Fitting a nanobody to pyridoxamine 5'-phosphate oxidase

How can a binder cover exposed nonpolar side chains while also satisfying the charges and backbone groups between them? That is the problem at this site on pyridoxamine 5'-phosphate oxidase from Aquificota, where loops bearing valine, proline and methionine lie beside helices that mix leucine and alanine with acidic residues.

Target sequence: MLPKELFDLMRELSIFPAVLATVDAGGDMHQTFITWLYPIEQNLIRMALSSNSKSAQNMIQTQKASLFFFAPNTAIACYGSVRLVKERIESVKFPVNVFEMEVQKVENCLFPGGTVLGVVPFMHTGNLQKAAELDSLVLEALKG

Starting nanobody: EVQLVESGGGLVQAGGSLRLSCVASGIDIRYYQMAWYRQPPGNERDWVATIVFDVTLYADSVKGRFTVSRDNAKNTLYLQMNSLEPEDTATYYCWDYKRIIWGQGTLVTVSS

Computed backbone of the complex, before any changes:
Amino acid sequence: MLPKELFDLMRELSIFPAVLATVDAGGDMHQTFITWLYPIEQNLIRMALSSNSKSAQNMIQTQKASLFFFAPNTAIACYGSVRLVKERIESVKFPVNVFEMEVQKVENCLFPGGTVLGVVPFMHTGNLQKAAELDSLVLEALKG
Amino acid sequence: EVQLVESGGGLVQAGGSLRLSCVASGIDIRYYQMAWYRQPPGNERDWVATIVFDVTLYADSVKGRFTVSRDNAKNTLYLQMNSLEPEDTATYYCWDYKRIIWGQGTLVTVSS
Repeated sequence: MLPKELFDLMRELSIFPAVLATVDAGGDMHQTFITWLYPIEQNLIRMALSSNSKSAQNMIQTQKASLFFFAPNTAIACYGSVRLVKERIESVKFPVNVFEMEVQKVENCLFPGGTVLGVVPFMHTGNLQKAAELDSLVLEALKG
Repeated sequence: EVQLVESGGGLVQAGGSLRLSCVASGIDIRYYQMAWYRQPPGNERDWVATIVFDVTLYADSVKGRFTVSRDNAKNTLYLQMNSLEPEDTATYYCWDYKRIIWGQGTLVTVSS
């Protein structure tokens, strides 16, 4: 299960940067950066990404994923099974899939003698107001 | 209810300084992305600065002259404006990214 402090922080923030790792049917790995994440429960994480992305295709094919999180005093990998729960978000004008990961394993990746000082700072570089509106629509869809 | 209230605007001569405040109520601003925007007379709102945790970013036009900070105990966001120019004349707004909430603004006028 996600640590309680990380779970609470993820639910509090609108954007939570993470690394998503997936594999294709041939076993080839793919990693990408995502921000549209919402933990429904400590063992249940929803994520949204373009339906045309390699990550979405991999998760449909192999139903496996890993999410890596950085937060204060935290560097953890979550592994689990994924399923497609929405093929699109109706309030969003482009094709976005919603996947749900059931967390099966959590690994502490901090080594002795080091710590993480914070969440990766992230902001959009274009129209921030439009970006905030889009983030809000996606996060509402992840919650429901 | 969540509200943002700006203050500290006024008339200042070019080269002068002002410090704007944005007092938040109904939210704890400690962890949230907050921003300052400004709307020059007859123009659209322009991004000025953003703070996310302790990381700050600035528009090129204000970099080196303006500093954003916050006081978590007072739940207040600040914009310190130094070396003011007539082009800095605008209504200044604070903005909360998550809730998409604006304050009512505070007018800054920089005279030649």

Numbering is sequential along each chain and follows no antibody scheme. At the start, the binder's CDR1 loop meets target E12, CDR2 covers target V119, P121 and M123, and CDR3 reaches the helix around target A132. All structures are computed rather than measured, as is every judgment of whether binding rises, falls or holds. Each design is made from and compared with the reference, meaning the best design so far.

1. If we introduce Y31W, does predicted binding go down? Prediction: No, it holds steady. Binder Y31, in CDR1, only grazes target L13. The larger tryptophan rests against target L9 and L13, and binder F53 gains contact with target P121. The added packing brings no clear benefit, so the starting design remains the reference.

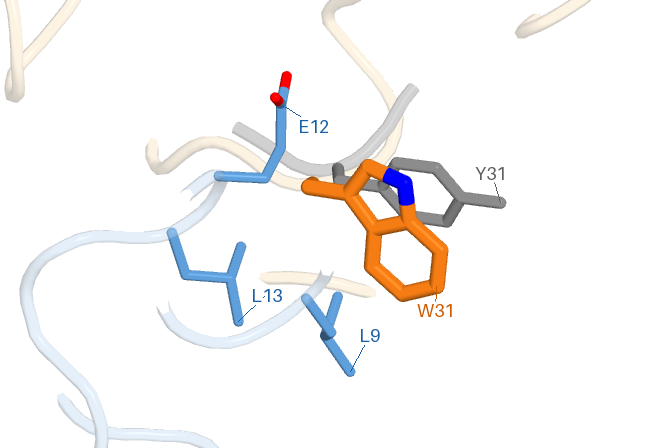
Y31W beside target L9, E12 and L13, with the old side chain gray, the new one orange and target residues blue. The close-ups each come from a single predicted structure, whose polar contacts are dashed; some don't hold up in repeat predictions, and the text doesn't count them.

2. How would I100V change the modelled interaction with the target? Prediction: It would weaken it. Binder I100, in CDR3, lies against A132 and E133 on a target helix. Valine is one carbon smaller and may cover that surface less well, although the variant cannot be placed reliably enough to confirm this. I100 stays.

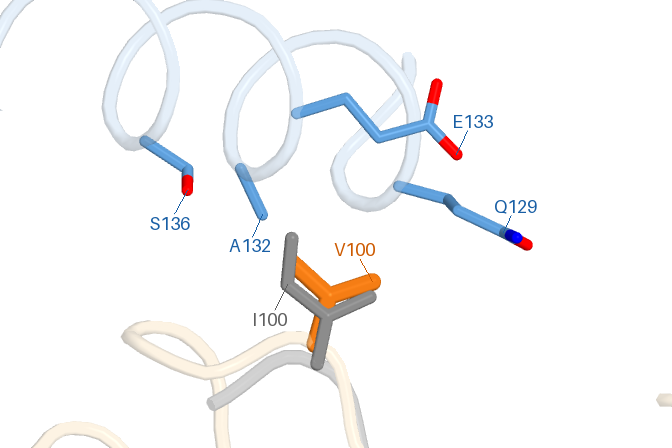
I100V with target Q129, A132, E133 and S136.

3. Would you expect Y97P to help this binder engage the target? Prediction: No, it should hinder engagement severely. Binder Y97, in CDR3, contacts target I15, A132 and D135 and hydrogen-bonds to H124 and D135. The variant's pose is uncertain, but proline has neither the aromatic ring nor the hydroxyl, and its constrained backbone could distort the loop. The reference keeps Y97.

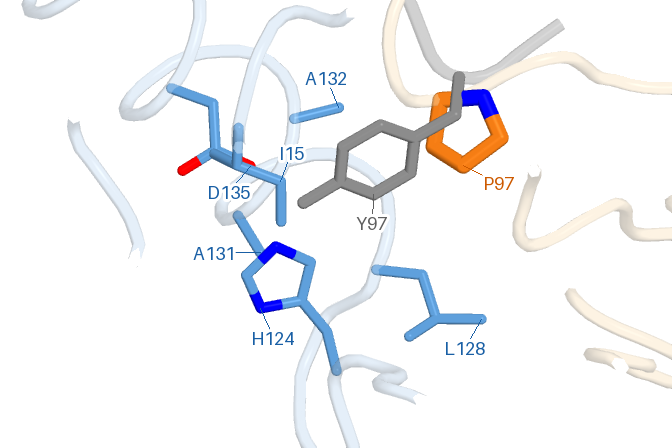
Y97P among target I15, H124, A132 and D135.

4. Does F53G reduce the binder's computed affinity for the target? Prediction: Yes, it reduces it. Binder F53, in CDR2, covers the nonpolar target residues L13 and V119. No dependable pose emerges for the variant. Removing the side chain presumably leaves that patch uncovered and may also loosen the loop. The mutation is dropped.

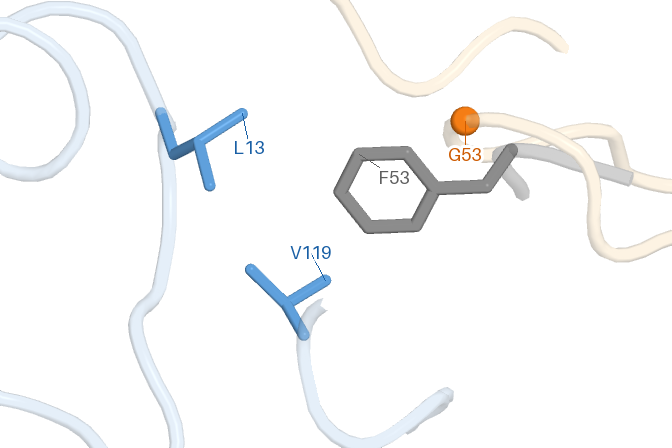
F53G next to target L13 and V119.

5. Is the I100K variant's predicted binding stronger or weaker? Prediction: Much weaker. A flexible, positively charged side chain replaces the isoleucine lying on target A132 and E133. Pairing with the glutamate might seem plausible, but the model offers no trustworthy arrangement to support it. The position more likely calls for nonpolar packing, and I100 is retained.

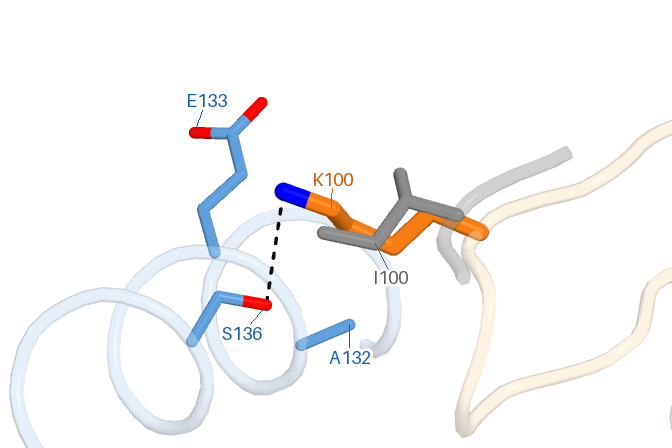
I100K beside target A132, E133 and S136.

6. If we introduce Y97F, does computed binding go down? Prediction: Yes, it drops. Phenylalanine keeps the ring and removes only the hydroxyl, which suggests that the hydrogen bonds to target H124 and D135 matter. Whether the ring still occupies its old place is unclear, because the modelled complex is uncertain. Y97 stays.

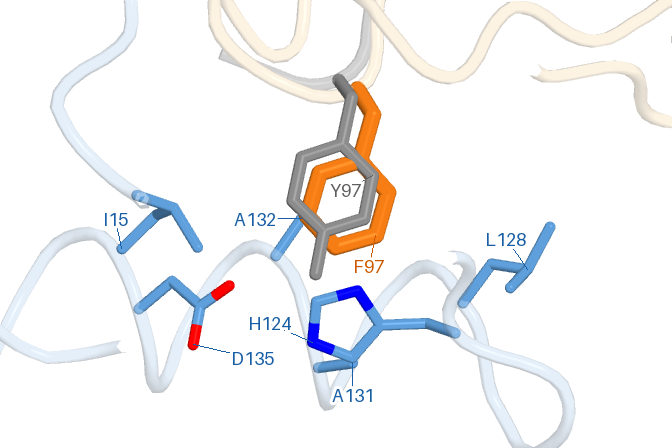
Y97F with target I15, H124, A132 and D135.

7. How would K98R change the predicted interaction? Prediction: It would weaken it. Binder K98, in CDR3, hydrogen-bonds to the backbone of target E12 and leans on S14. Arginine preserves the charge, so its broader, flatter tip may be a poorer fit, though there is no reliable geometry to check. The reference is unchanged.

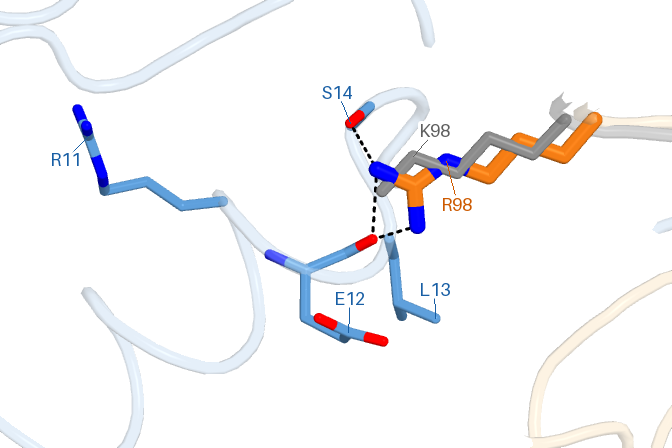
K98R alongside target R11, E12, L13 and S14.

8. Would you expect Y31L to help the binder engage the target? Prediction: Yes, it should help. Where tyrosine brushes target L13, leucine brushes both E12 and L13, while binder framework residue W47 loses its packing against target L128. These contacts do not explain the gain. The Y31L design becomes the reference.

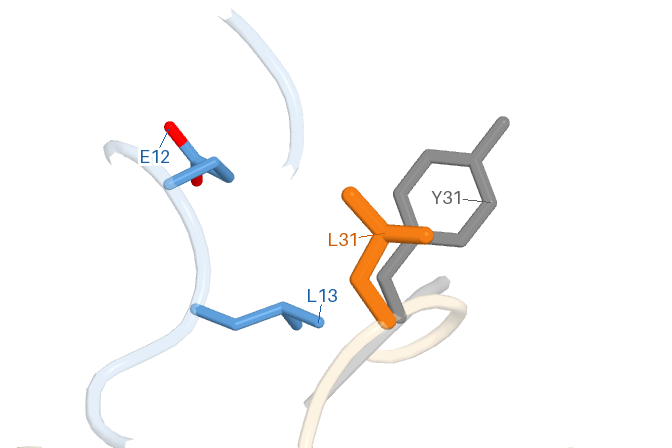
Y31L near target E12 and L13.

9. Does F53V reduce the binder's predicted affinity? Prediction: Yes, it lowers it. In the current reference, binder F53 sits against target V119 and P121, whereas valine scarcely reaches either. Nonpolar character alone seems insufficient when the side chain is this short. F53 is kept.

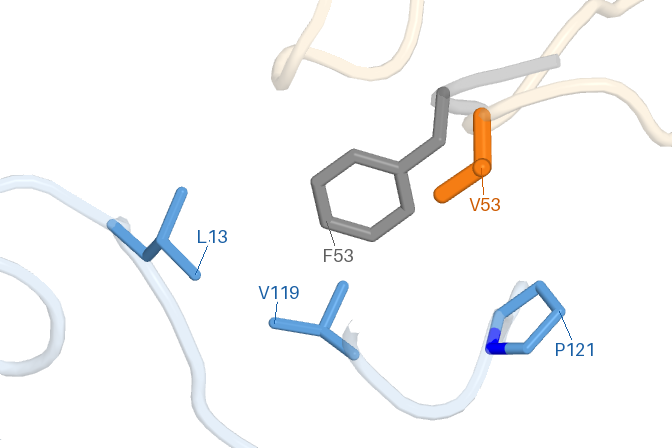
F53V with target L13, V119 and P121.

10. Which word fits the Q33K variant's modelled binding, stronger or weaker? Prediction: Weaker. Binder Q33, in CDR1, lightly touches target F122, M123 and L128, while lysine forms a hydrogen bond to the F122 backbone. At target Q129, binder W102 gains a hydrogen bond and binder W95 loses its packing. The new bonds may not repay that loss and the cost of drawing a charge out of water. Q33 stays.

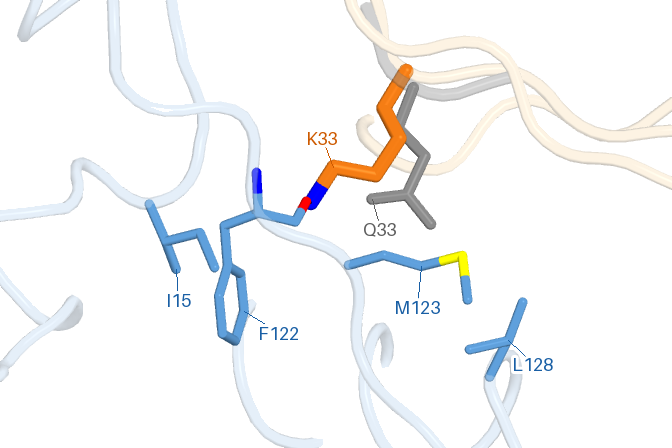
Q33K among target I15, F122, M123 and L128.

11. If we introduce I100E, does predicted binding fall? Prediction: Yes, it drops sharply. The isoleucine covering target A132 and E133 gives way to a carboxylate, and the variant's placement is unresolved. Repulsion from target E133 could contribute, but lysine also fares badly, so losing a well-fitted nonpolar side chain is the likelier shared cause. The reference stands.

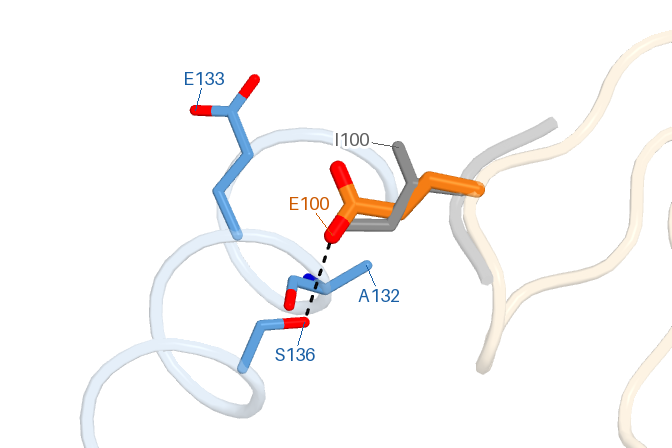
I100E next to target A132, E133 and S136.

12. How would L57R change the computed interaction with the target? Prediction: It would strengthen it greatly. At this CDR2 position, both leucine and arginine lie against target M123, and in the variant binder Y97 also picks up packing with target I15. Arginine's carbon stem may preserve the methionine contact while its charged tip stays in water, but the contacts do not account for so large a gain. The reference is now Y31L+L57R.

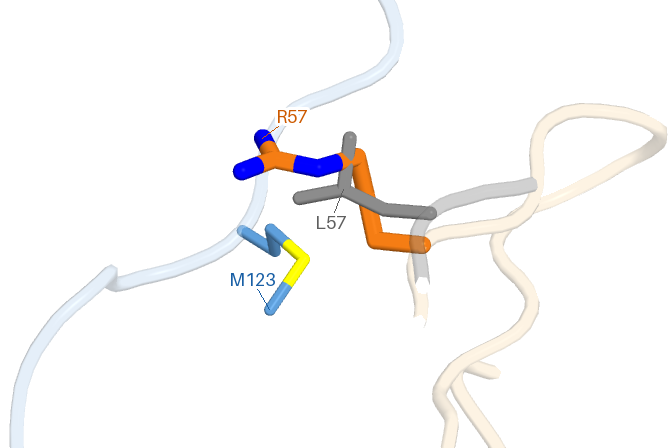
L57R beside target M123.

13. Would you expect Y32Q to help engagement? Prediction: Yes, it should help. Binder Y32, in CDR1, rests on target E12 and hydrogen-bonds to it. Glutamine bonds to both the side chain and backbone of E12, and to target S14. Binder Q33 also gains hydrogen bonds, from its own backbone to target S14 and from its side chain to the target F122 backbone, while binder K98 adds one to the target R11 backbone. The slimmer amide, both donor and acceptor, seems to suit this polar stretch. Y32Q joins the reference.

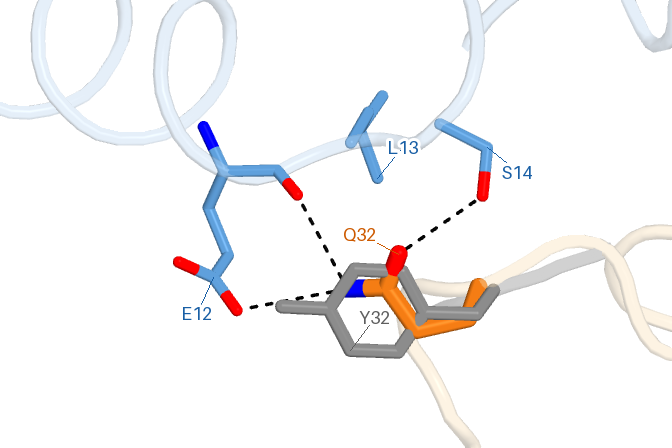
Y32Q with target E12, L13 and S14.

14. Does V52G reduce the binder's modelled affinity? Prediction: Yes, by a large margin. Binder V52, in CDR2, presses against target P121, whereas glycine merely skims target M123. Binder F53 also loses P121, and binder Q33 loses its bond to the target F122 backbone. New contacts from binder L31, T50 and V55 to target S14, L128 and M123, respectively, do not compensate. Valine probably helps seat the whole loop, and it is retained.

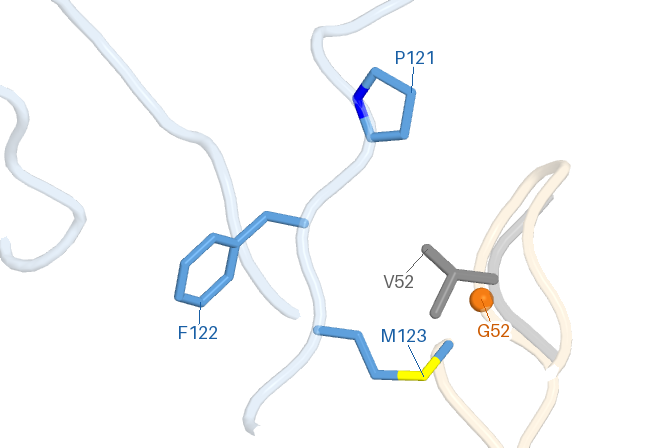
V52G near target P121, F122 and M123.

15. Is the I100L variant's computed binding stronger or weaker? Prediction: Neither; it is about equal. Leucine covers target A132 and E133 as isoleucine does, although binder Y97 loses its packing with target A131. A nonpolar side chain of the same size apparently serves despite its different branching. The reference keeps I100.

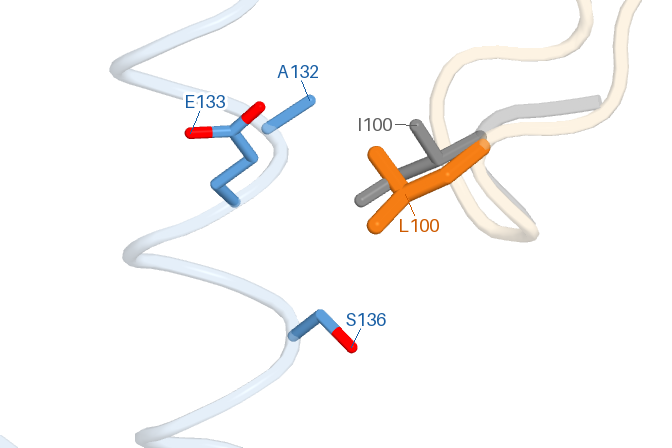
I100L alongside target A132, E133 and S136.

16. If we introduce F53L, does predicted binding go down? Prediction: No, it stays about level. Leucine gives up phenylalanine's packing with target L13 but maintains that with V119 and P121. Set beside the glycine and valine results, this suggests that reaching those two residues matters more than having an aromatic ring. F53 remains in the reference.

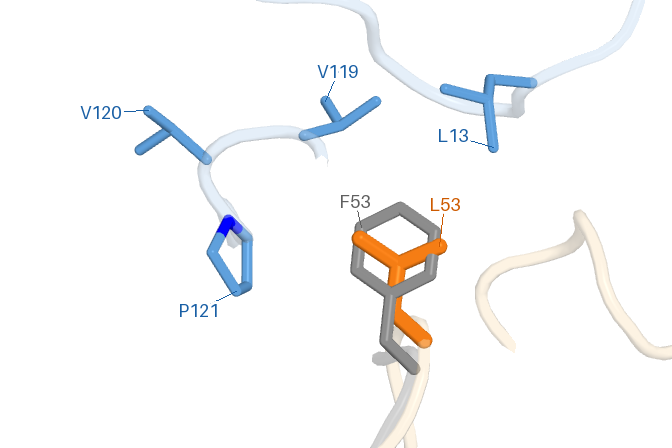
F53L with target L13, V119, V120 and P121.

17. How would L31F change the modelled interaction? Prediction: It likely wouldn't change it. In the current reference, binder L31 lies against target E12 and L13. Phenylalanine keeps both contacts and reaches target L9, and its backbone hydrogen-bonds to the backbone of target S14. As with tryptophan here, extra contact yields no clear advantage, so L31 stays.

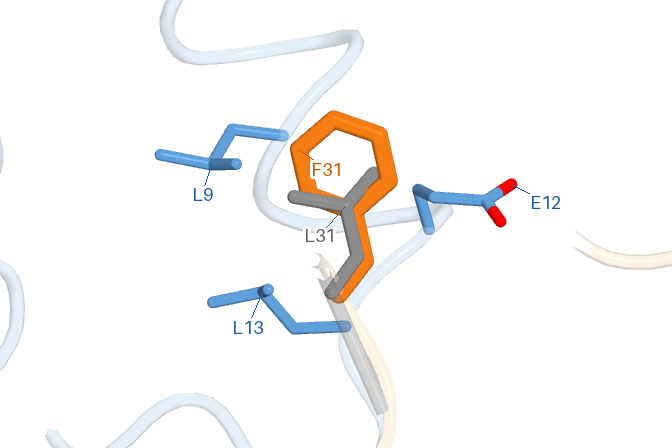
L31F beside target L9, E12 and L13.

The best design overall is Y31L+Y32Q+L57R. It is predicted to bind far better than the starting nanobody, and its interface is modelled with confidence.

Final sequence: EVQLVESGGGLVQAGGSLRLSCVASGIDIRLQQMAWYRQPPGNERDWVATIVFDVTRYADSVKGRFTVSRDNAKNTLYLQMNSLEPEDTATYYCWDYKRIIWGQGTLVTVSS

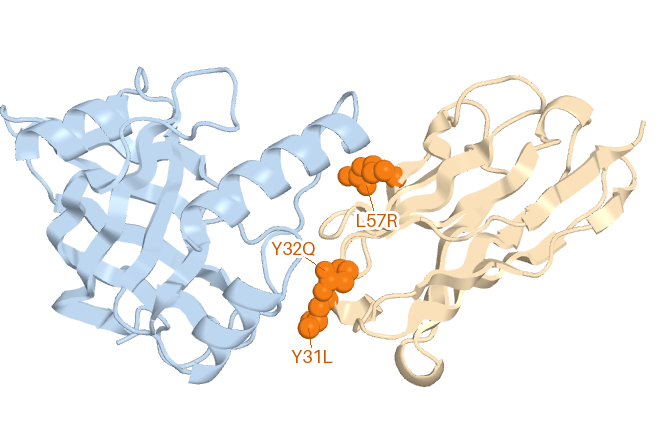
The whole final complex, with the target pale blue, the binder pale orange and the side chains from Y31L+Y32Q+L57R as orange spheres.

What does this target want from a binder? Along the helix around target A132, the predictions favor tyrosine at binder position 97, with its hydroxyl available to target H124 and D135, and isoleucine or leucine at position 100. Binder Y37, W47, W95 and W102 also contact this helix, though their importance is untested.

On the target loop from V119 to M123, the predictions favor valine at binder position 52, phenylalanine or leucine at 53, and arginine at 57. Around target R11 to S14, they favor hydrogen bonding from binder Q32, Q33 and K98; binder R99 adds an untested salt bridge to target E12. Leucine is enough at binder position 31, where phenylalanine does about as well.

The changes predicted to hurt are shrinking binder position 52 to glycine or 53 to valine or glycine, placing valine or either charge at 100, and replacing Y97 with phenylalanine or proline. Q33K and K98R are also best avoided, since neither a new hydrogen bond nor a conserved charge is enough to maintain predicted binding at those positions.